# Nanobody substitutions against a DUF1844 protein

The target is a DUF1844 domain-containing protein from a candidate division NC10 bacterium, and the sequence used may be just one domain of it. The site combines a helical surface, rich in leucines and edged by charged residues, with an adjoining loop. All structures and outcomes here are model predictions, untested by experiment.

Target sequence: MPEEPKGGGGTEQAGEAGPADFSQFVLMLASAALIHLGALADPTGRGIEQDPEQARRTIDILTLLQAKTAGNLSPDEAALLERLLHDLRMRYLKAIGHLKGTPP

Starting nanobody (VHH): QVQLQESGGGLVQAGGSLRLSCAVSGSISYVVRVGWYRQAPGKQREFVASILNGVNTYYRDSVKGRFTISRDNAKNTVYLQMNSLKPEDTAVYYCNAHRLVLEGGLTVPEYWGQGTQVTVSS

The two are predicted to dock like this:
């Protein structure tokens, strides 16, 4: 989790959200996966289609980050990454039909 | 909660330019997408442009090359620069934002502004 002023859902000042914040970097990747899973509306509507394979590739990148950063994350950062990976994997499995009878 | 306030609409002649602003305030942590939609009378609301994570930009085909979306992180404001305006661009323009919320599982709530009228005369 980012510092309390940033990660608490509060108002942020100019210059916050620098790309070096690990939590923000993870959320950027999660948003890309969510677009490919149809959970975050893609701007072109017609031109951006759900692509579970691209979402899976992004989930694999997040999995690699979790492994490479093991032991080096704050408790809040580790919890964020763990929760995001869990939710993204569940959304991915639903998208390809492994958790419901609905075909992909 | 996230509040969105649009400004910059008005009346302009065909071929003219306007710049719309969307000021984003409130609980703005993890706002990952800000965009513009428009709705002409009797038509469905349609996508115009968006910016993802303050970096990646997307446009409806009919406005590509004429409209530019950008973000001023210092002001938490997203702009839509509209050039070479045509009468068919006449509509109410709405600002839209998506936020990631992790409490109780991952959700992606959506927020809308009140809209600003753009009228392009021939």
């Amino acid at each position: 989790m980012p510092e309390e002023p940033k990660g608490g859902g509060g108002t942020e000042q100019a210059g916050e959200a620098g790309p070096a914040d690990f939590s923000q970097f993870v959320l950027m990747l999660a948003s890309a996966a969510l677009i490919h899973l149809g959970a975050l509306a893609d701007p072109t509507g017609r031109g951006i289609e759900q692509d579970p394979e691209q979402a899976r590739r992004t989930i694999d990148i997040l999995t690699l980050l979790q492994a490479k950063t093991a032991g080096n994350l704050s408790p809040d950062e580790a919890a964020l990454l763990e929760r995001l990976l869990h939710d993204l994997r569940m959304r991915y499995l639903k998208a390809i039909g492994h958790l419901k009878g609905t075909p992909p | 909660q996230v509040q969105l306030q649009e400004s910059g609409g008005g009346l302009v002649q065909a071929g003219g330019s306007l710049r719309l602003s969307c000021a984003v305030s409130g609980s703005i942590s993890y706002v990952v997408r800000v965009g513009w939609y428009r709705q002409a009378p009797g038509k469905q609301r349609e996508f115009v442009a968006s910016i993802l994570n303050g970096v990646n930009t997307y446009y409806r085909d009919s406005v590509k090359g004429r409209f530019t979306i950008s973000r001023d992180n210092a002001k938490n404001t997203v702009y839509l620069q509209m050039n070479s305006l045509k009468p068919e661009d006449t509509a109410v323009y709405y600002c839209n934002a998506h936020r990631l919320v992790l409490e109780g599982g991952l959700t992606v709530p959506e927020y809308w502004g009140q809209g600003t009228q753009v009228t392009v005369s021939s």

Numbering is sequential along each chain and follows no antibody scheme. Every substitution is in the nanobody and is made on the template, meaning the best design so far.

At the start, nanobody L100, L102 and L106 in CDR3 lie against the target's helices, as do Y30, L52 and N53 from CDR1 and CDR2. Nanobody R33, F47, Y58, H98 and V108 meet the target's loop.

## CDR2 and CDR3 beside the target loop

Y58->F + H98->Y + G104->S is predicted to be helpful. In CDR2, F58 stays on target P43 and trades target I48 for T44. In CDR3, Y98 keeps the histidine's contact with target L40 and also reaches A41, while S104 only grazes target R83. The pose shifts: nanobody E103 gains a backbone hydrogen bond to target R83, and nanobody L102 leaves target L80. Aromatic rings plausibly suit the loop's nonpolar side chains, but no single substitution can take the credit. All three enter the template.

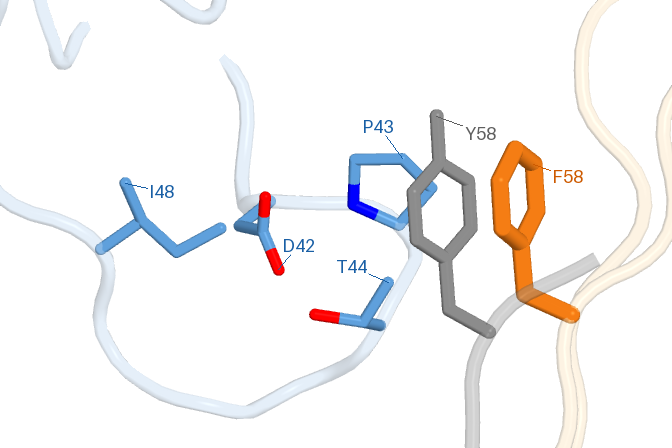
Y58->F near target D42, P43, T44 and I48, with the old side chain in gray, the new one in orange and target residues in blue. In every panel, a dashed line is a polar contact in that particular model; the text counts only contacts that most of the models share.

L52->F + Y98->L is expected to hurt. F52 in CDR2 adds target P43 to the leucine's contact with I35, but L98 touches only target L40 and no longer A41. As the pose moves, nanobody L102 gains contact with target L80 and R83, while nanobody Y30, R33 and F47 lose target L80, L40 and G45, respectively. The cost could lie in the bulk added at 52 or the ring removed at 98. The template is unchanged.

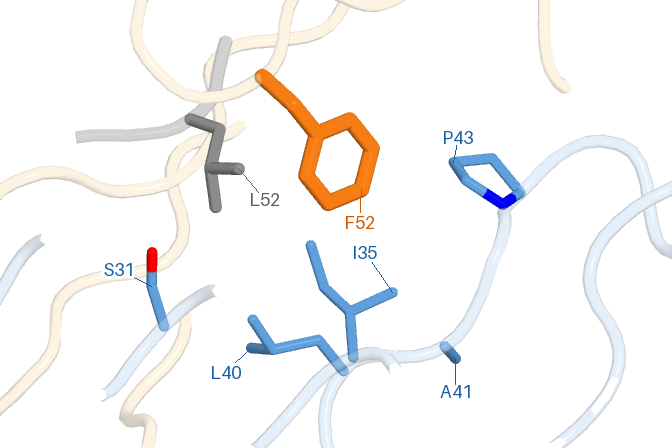
L52->F with target S31, I35, L40, A41 and P43.

## CDR1, CDR2 and the helical surface

S29->K is predicted to be harmless, with no clear gain either, and is not adopted. Neither serine nor lysine at this CDR1 position makes steady contact with the target, which probably explains why the added charge matters so little. Elsewhere, nanobody R33 slips off target L40.

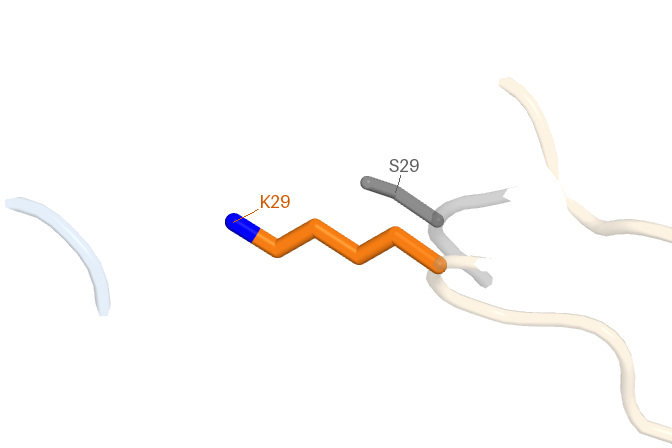
S29->K, with no target residue close enough to be drawn.

For N53->S, the predicted effect is negative, so asparagine stays. Serine still lies against target M28, and nanobody R33 exchanges its contact with target L40 for a hydrogen bond to the A41 backbone. These contacts do not clearly explain the loss, though the shorter side chain may fit the helix less closely.

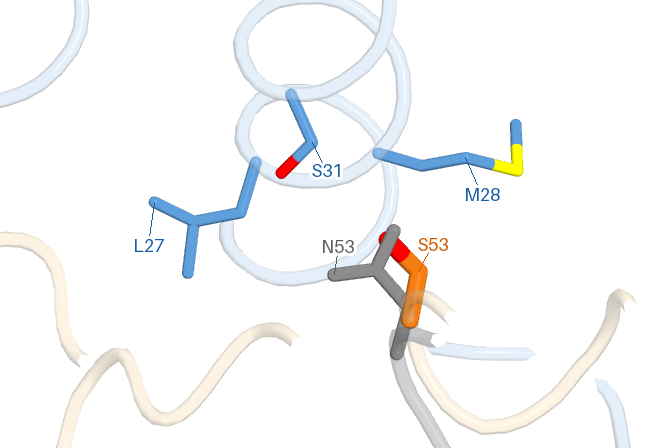
N53->S beside target L27, M28 and S31.

R33->W + N53->Y + L106->S is far inferior by the score and is dropped. The model cannot place this nanobody reliably, so its contacts are unknown. In the template, R33 touches target L40 and hydrogen-bonds to the D42 backbone, and N53 meets target M28. Nanobody L106 rests on target L34, L84 and D87, with backbone hydrogen bonds to D87 and R91. The new rings may crowd the interface, and serine offers little to the target's leucines.

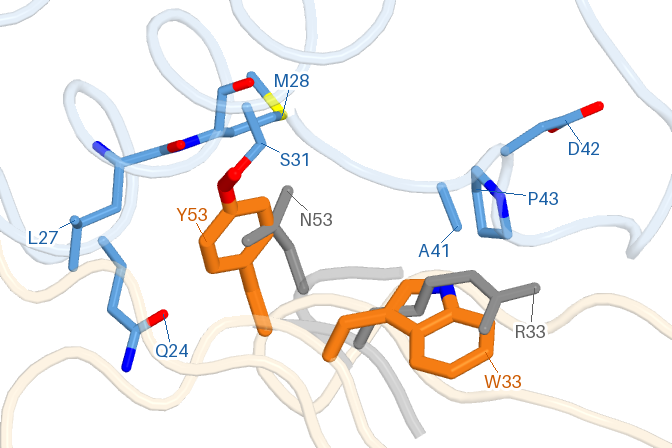
N53->Y and R33->W near target M28, S31, A41, D42 and P43.

V32->I + R33->Y + S50->M is expected to hurt badly, and the template stands. No dependable pose emerges here either. Nanobody V32 and R33 had both touched target L40, and S50 in CDR2 had hydrogen-bonded to the backbone of target P43. Methionine lacks the hydroxyl for such a bond and needs more room, although either CDR1 substitution could also be responsible.

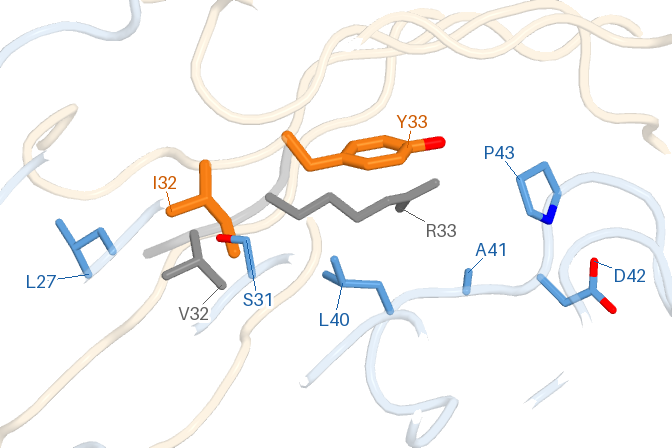
R33->Y and V32->I near target L27, S31, L40, A41, D42 and P43.

The predicted effect of V32->N + L52->I + L106->F is strongly negative, and none is kept. With the placement uncertain, only the old contacts offer clues. Asparagine brings a polar group where valine met target L40, isoleucine changes the branching of the residue on target I35, and phenylalanine enlarges the one on target L34 and L84. Any of these might spoil a close nonpolar fit.

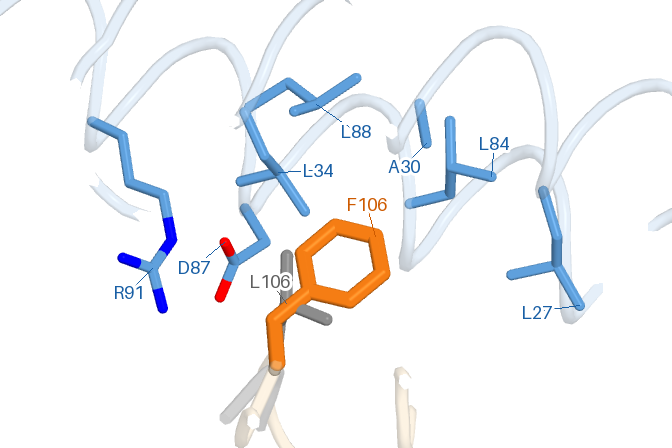
L106->F among target L34, L84, D87, L88 and R91.

N53->G is predicted to be harmful and is set aside. Glycine loses target M28 and only brushes Q24. Nanobody L52 gains target S31, and the hydrogen bond from nanobody R33 moves from the target's D42 backbone to A41. Nanobody V32 and F47 lose target L40 and G45, respectively. Together with the serine result, this suggests that position 53 needs enough side chain to sit well against the helix.

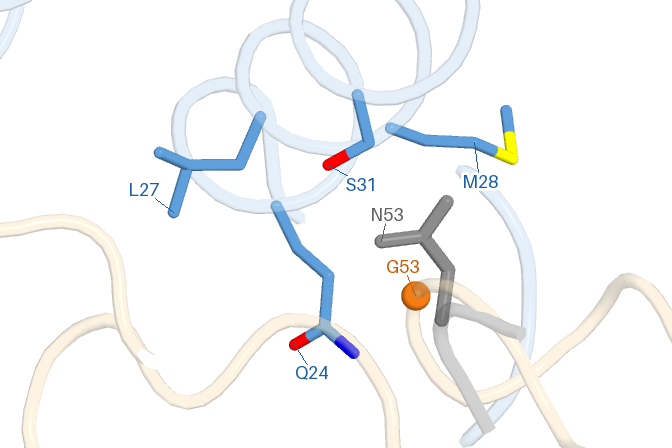
N53->G with target Q24, L27, M28 and S31.

R33->S + L106->Y is expected to hurt severely and is discarded. The model finds no trustworthy arrangement of the pair. Serine may be too short to reach the target loop as arginine did, and tyrosine may be too large for the space by target L34 and L84. Every replacement of L106 so far comes with other substitutions, so its own share remains uncertain.

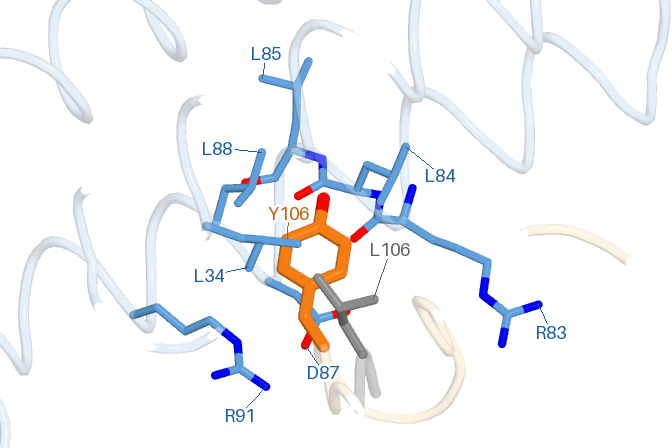
L106->Y laid onto the template's pose, near target L34, L84, D87 and R91.

## Around target L40 to T44

R33->Q is predicted to be helpful and joins the template. Arginine touched target L40 and hydrogen-bonded to the D42 backbone, whereas glutamine bonds to the backbone of target A41 and lies against P43. A neutral amide of medium length seems to match this loop, since it can both donate and accept hydrogen bonds without bringing a charge against nonpolar residues. That reading is consistent with the poor designs containing tryptophan, tyrosine or serine here, although those carried other changes.

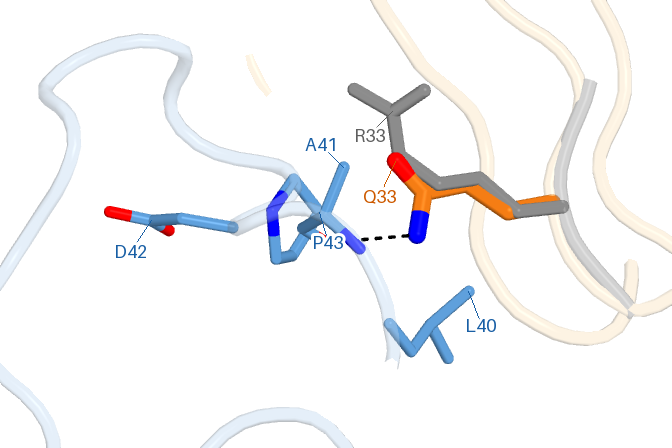
R33->Q beside target L40, A41, D42 and P43.

S50->Y + Y98->E is much inferior by the score, leaving the template as it is. Y50 touches target P43 but gives up the serine's hydrogen bond to its backbone. E98 keeps target L40 and hydrogen-bonds to the A41 backbone in place of packing against that residue. The pose shifts, separating nanobody F47 from target G45 and nanobody F58 from target P43. The large ring at 50 may displace its neighbors, and the charge at 98 may add to the cost.

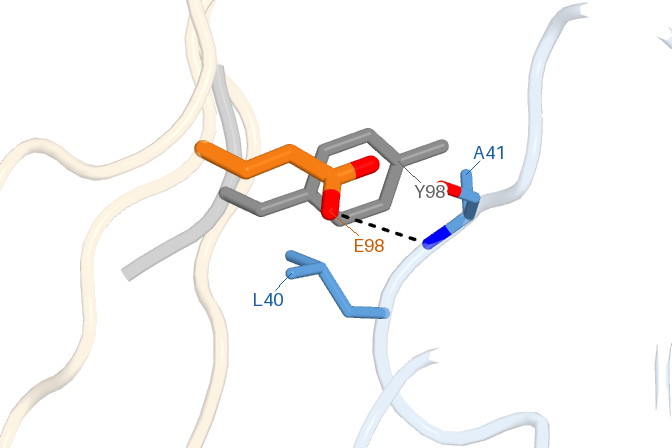
Y98->E next to target L40 and A41.

For Y98->G, the predicted effect is sharply negative, and tyrosine is retained. Glycine makes no lasting target contact, so the packing on target L40 and A41 disappears, as does the bond from nanobody Q33 to the A41 backbone. New contacts from nanobody V32 to target S31 and from nanobody L100 to target L27 do not compensate. This substitution isolates position 98 and suggests that its ring both covers the loop and supports Q33.

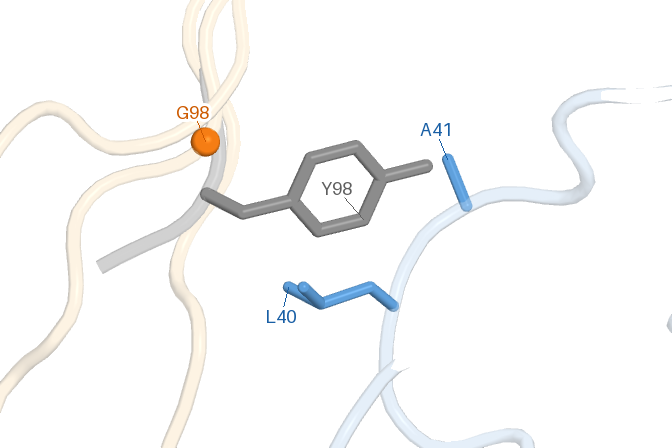
Y98->G with target L40 and A41.

F58->S + L100->H is predicted to be very harmful and is not carried forward. Its pose is too uncertain to read. Serine removes the ring that covered target P43 and T44, while histidine puts a polar ring where leucine met target L34. Both plausibly weaken nonpolar packing, in different parts of the site.

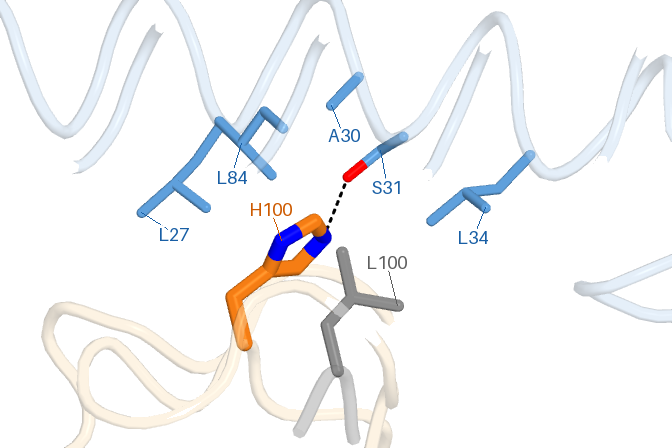
L100->H near target L27, A30, S31, L34 and L84.

G54->A + Y98->E + T107->I is expected to hurt, so the template stays. Position 54 in CDR2 has no regular target contact before or after, and I107 in CDR3 loses the threonine's faint contact with target R91. E98 still touches target L40 and A41 and adds a hydrogen bond to the A41 backbone, so lost contacts hardly explain the result. A carboxylate may be costly to bury beside these nonpolar residues, though the other substitutions could contribute.

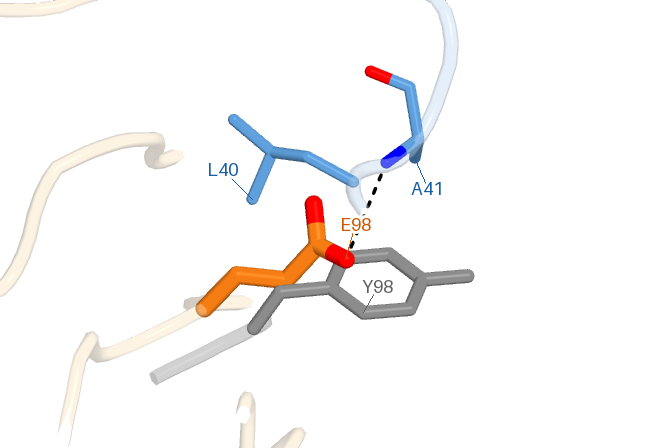
Y98->E against target L40 and A41.

## CDR3 and the flanks of the site

S29->K + L102->F is superior by the score, and both enter the template. K29 again makes no steady target contact. L102 had touched target L84 and made a backbone hydrogen bond to R83. F102 lacks that bond but spreads across target L80, R83 and L84. Because S29->K alone made little difference on an earlier template, phenylalanine is the likely source of the gain, its broad ring suiting two leucines and the aliphatic stem of an arginine.

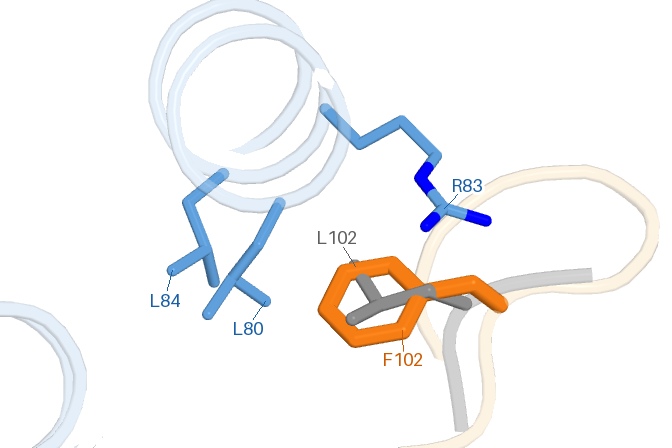
L102->F against target L80, R83 and L84.

F58->G + Y98->V + G105->I is predicted to be highly harmful and is rejected. G58 scarcely reaches target P43 and T44, V98 keeps target L40 but loses A41, and position 105 in CDR3 still has no steady partner. In the shifted pose, nanobody L52 gains target S31 and P43, while nanobody Q33 and F47 both lose P43. Removing two rings probably leaves the loop poorly covered.

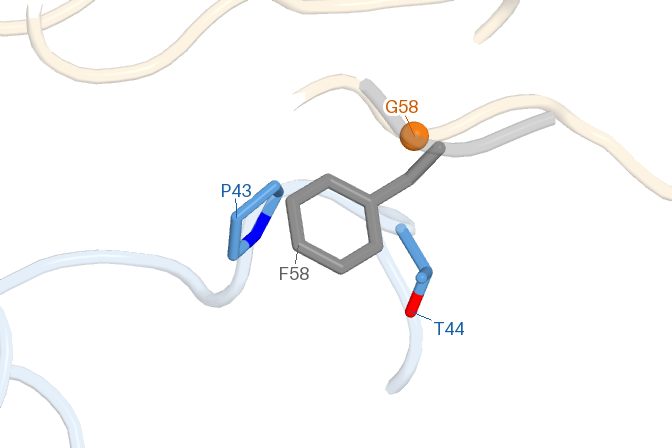
F58->G beside target P43 and T44.

## The interface as a whole

The best design carries S29->K + R33->Q + Y58->F + H98->Y + L102->F + G104->S. It is far superior to the starting nanobody by the score, and its interface is predicted with confidence.

Final nanobody: QVQLQESGGGLVQAGGSLRLSCAVSGSIKYVVQVGWYRQAPGKQREFVASILNGVNTFYRDSVKGRFTISRDNAKNTVYLQMNSLKPEDTAVYYCNAYRLVFESGLTVPEYWGQGTQVTVSS

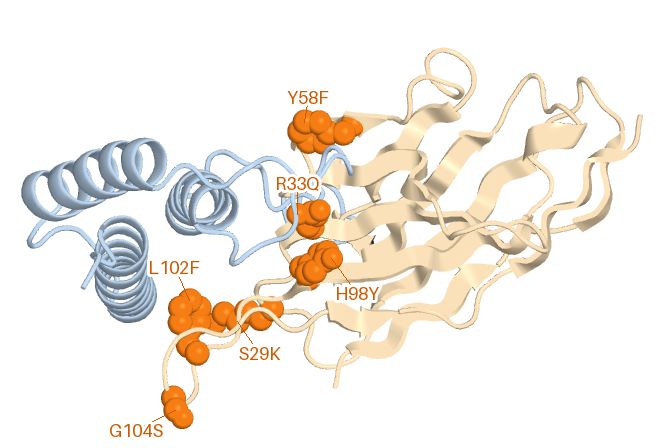
The whole final complex, with the target in pale blue, the nanobody in pale orange and side chains that differ from the start as orange spheres.

On the target loop, the predictions favor aromatic packing alongside compact hydrogen-bonding groups. Nanobody Y98 covers target L40 and A41, while F47 and F58 cover P43 and T44. Nanobody Q33 and S50 bond to the target backbone at A41 and P43, respectively, and V32 and V108 add nonpolar contact with target L40.

On the helices, they favor mostly hydrophobic side chains: nanobody F102 across target L80, R83 and L84, L100 and L106 on target L34, L52 on target I35, and Y30 on target L27 and L80. The backbone of nanobody L106 also bonds to target D87 and R91. Nanobody N53 supplies an amide that touches target M28 and bonds to S31.

The clearest things to avoid are shortening nanobody N53 and removing the side chain of Y98. On the weaker evidence of combined substitutions, the predictions also disfavor aliphatic or acidic residues at nanobody position 98, small ones at 58, bulk at 50, rings at 33, and replacing V32 or the leucines at 52, 100 and 106.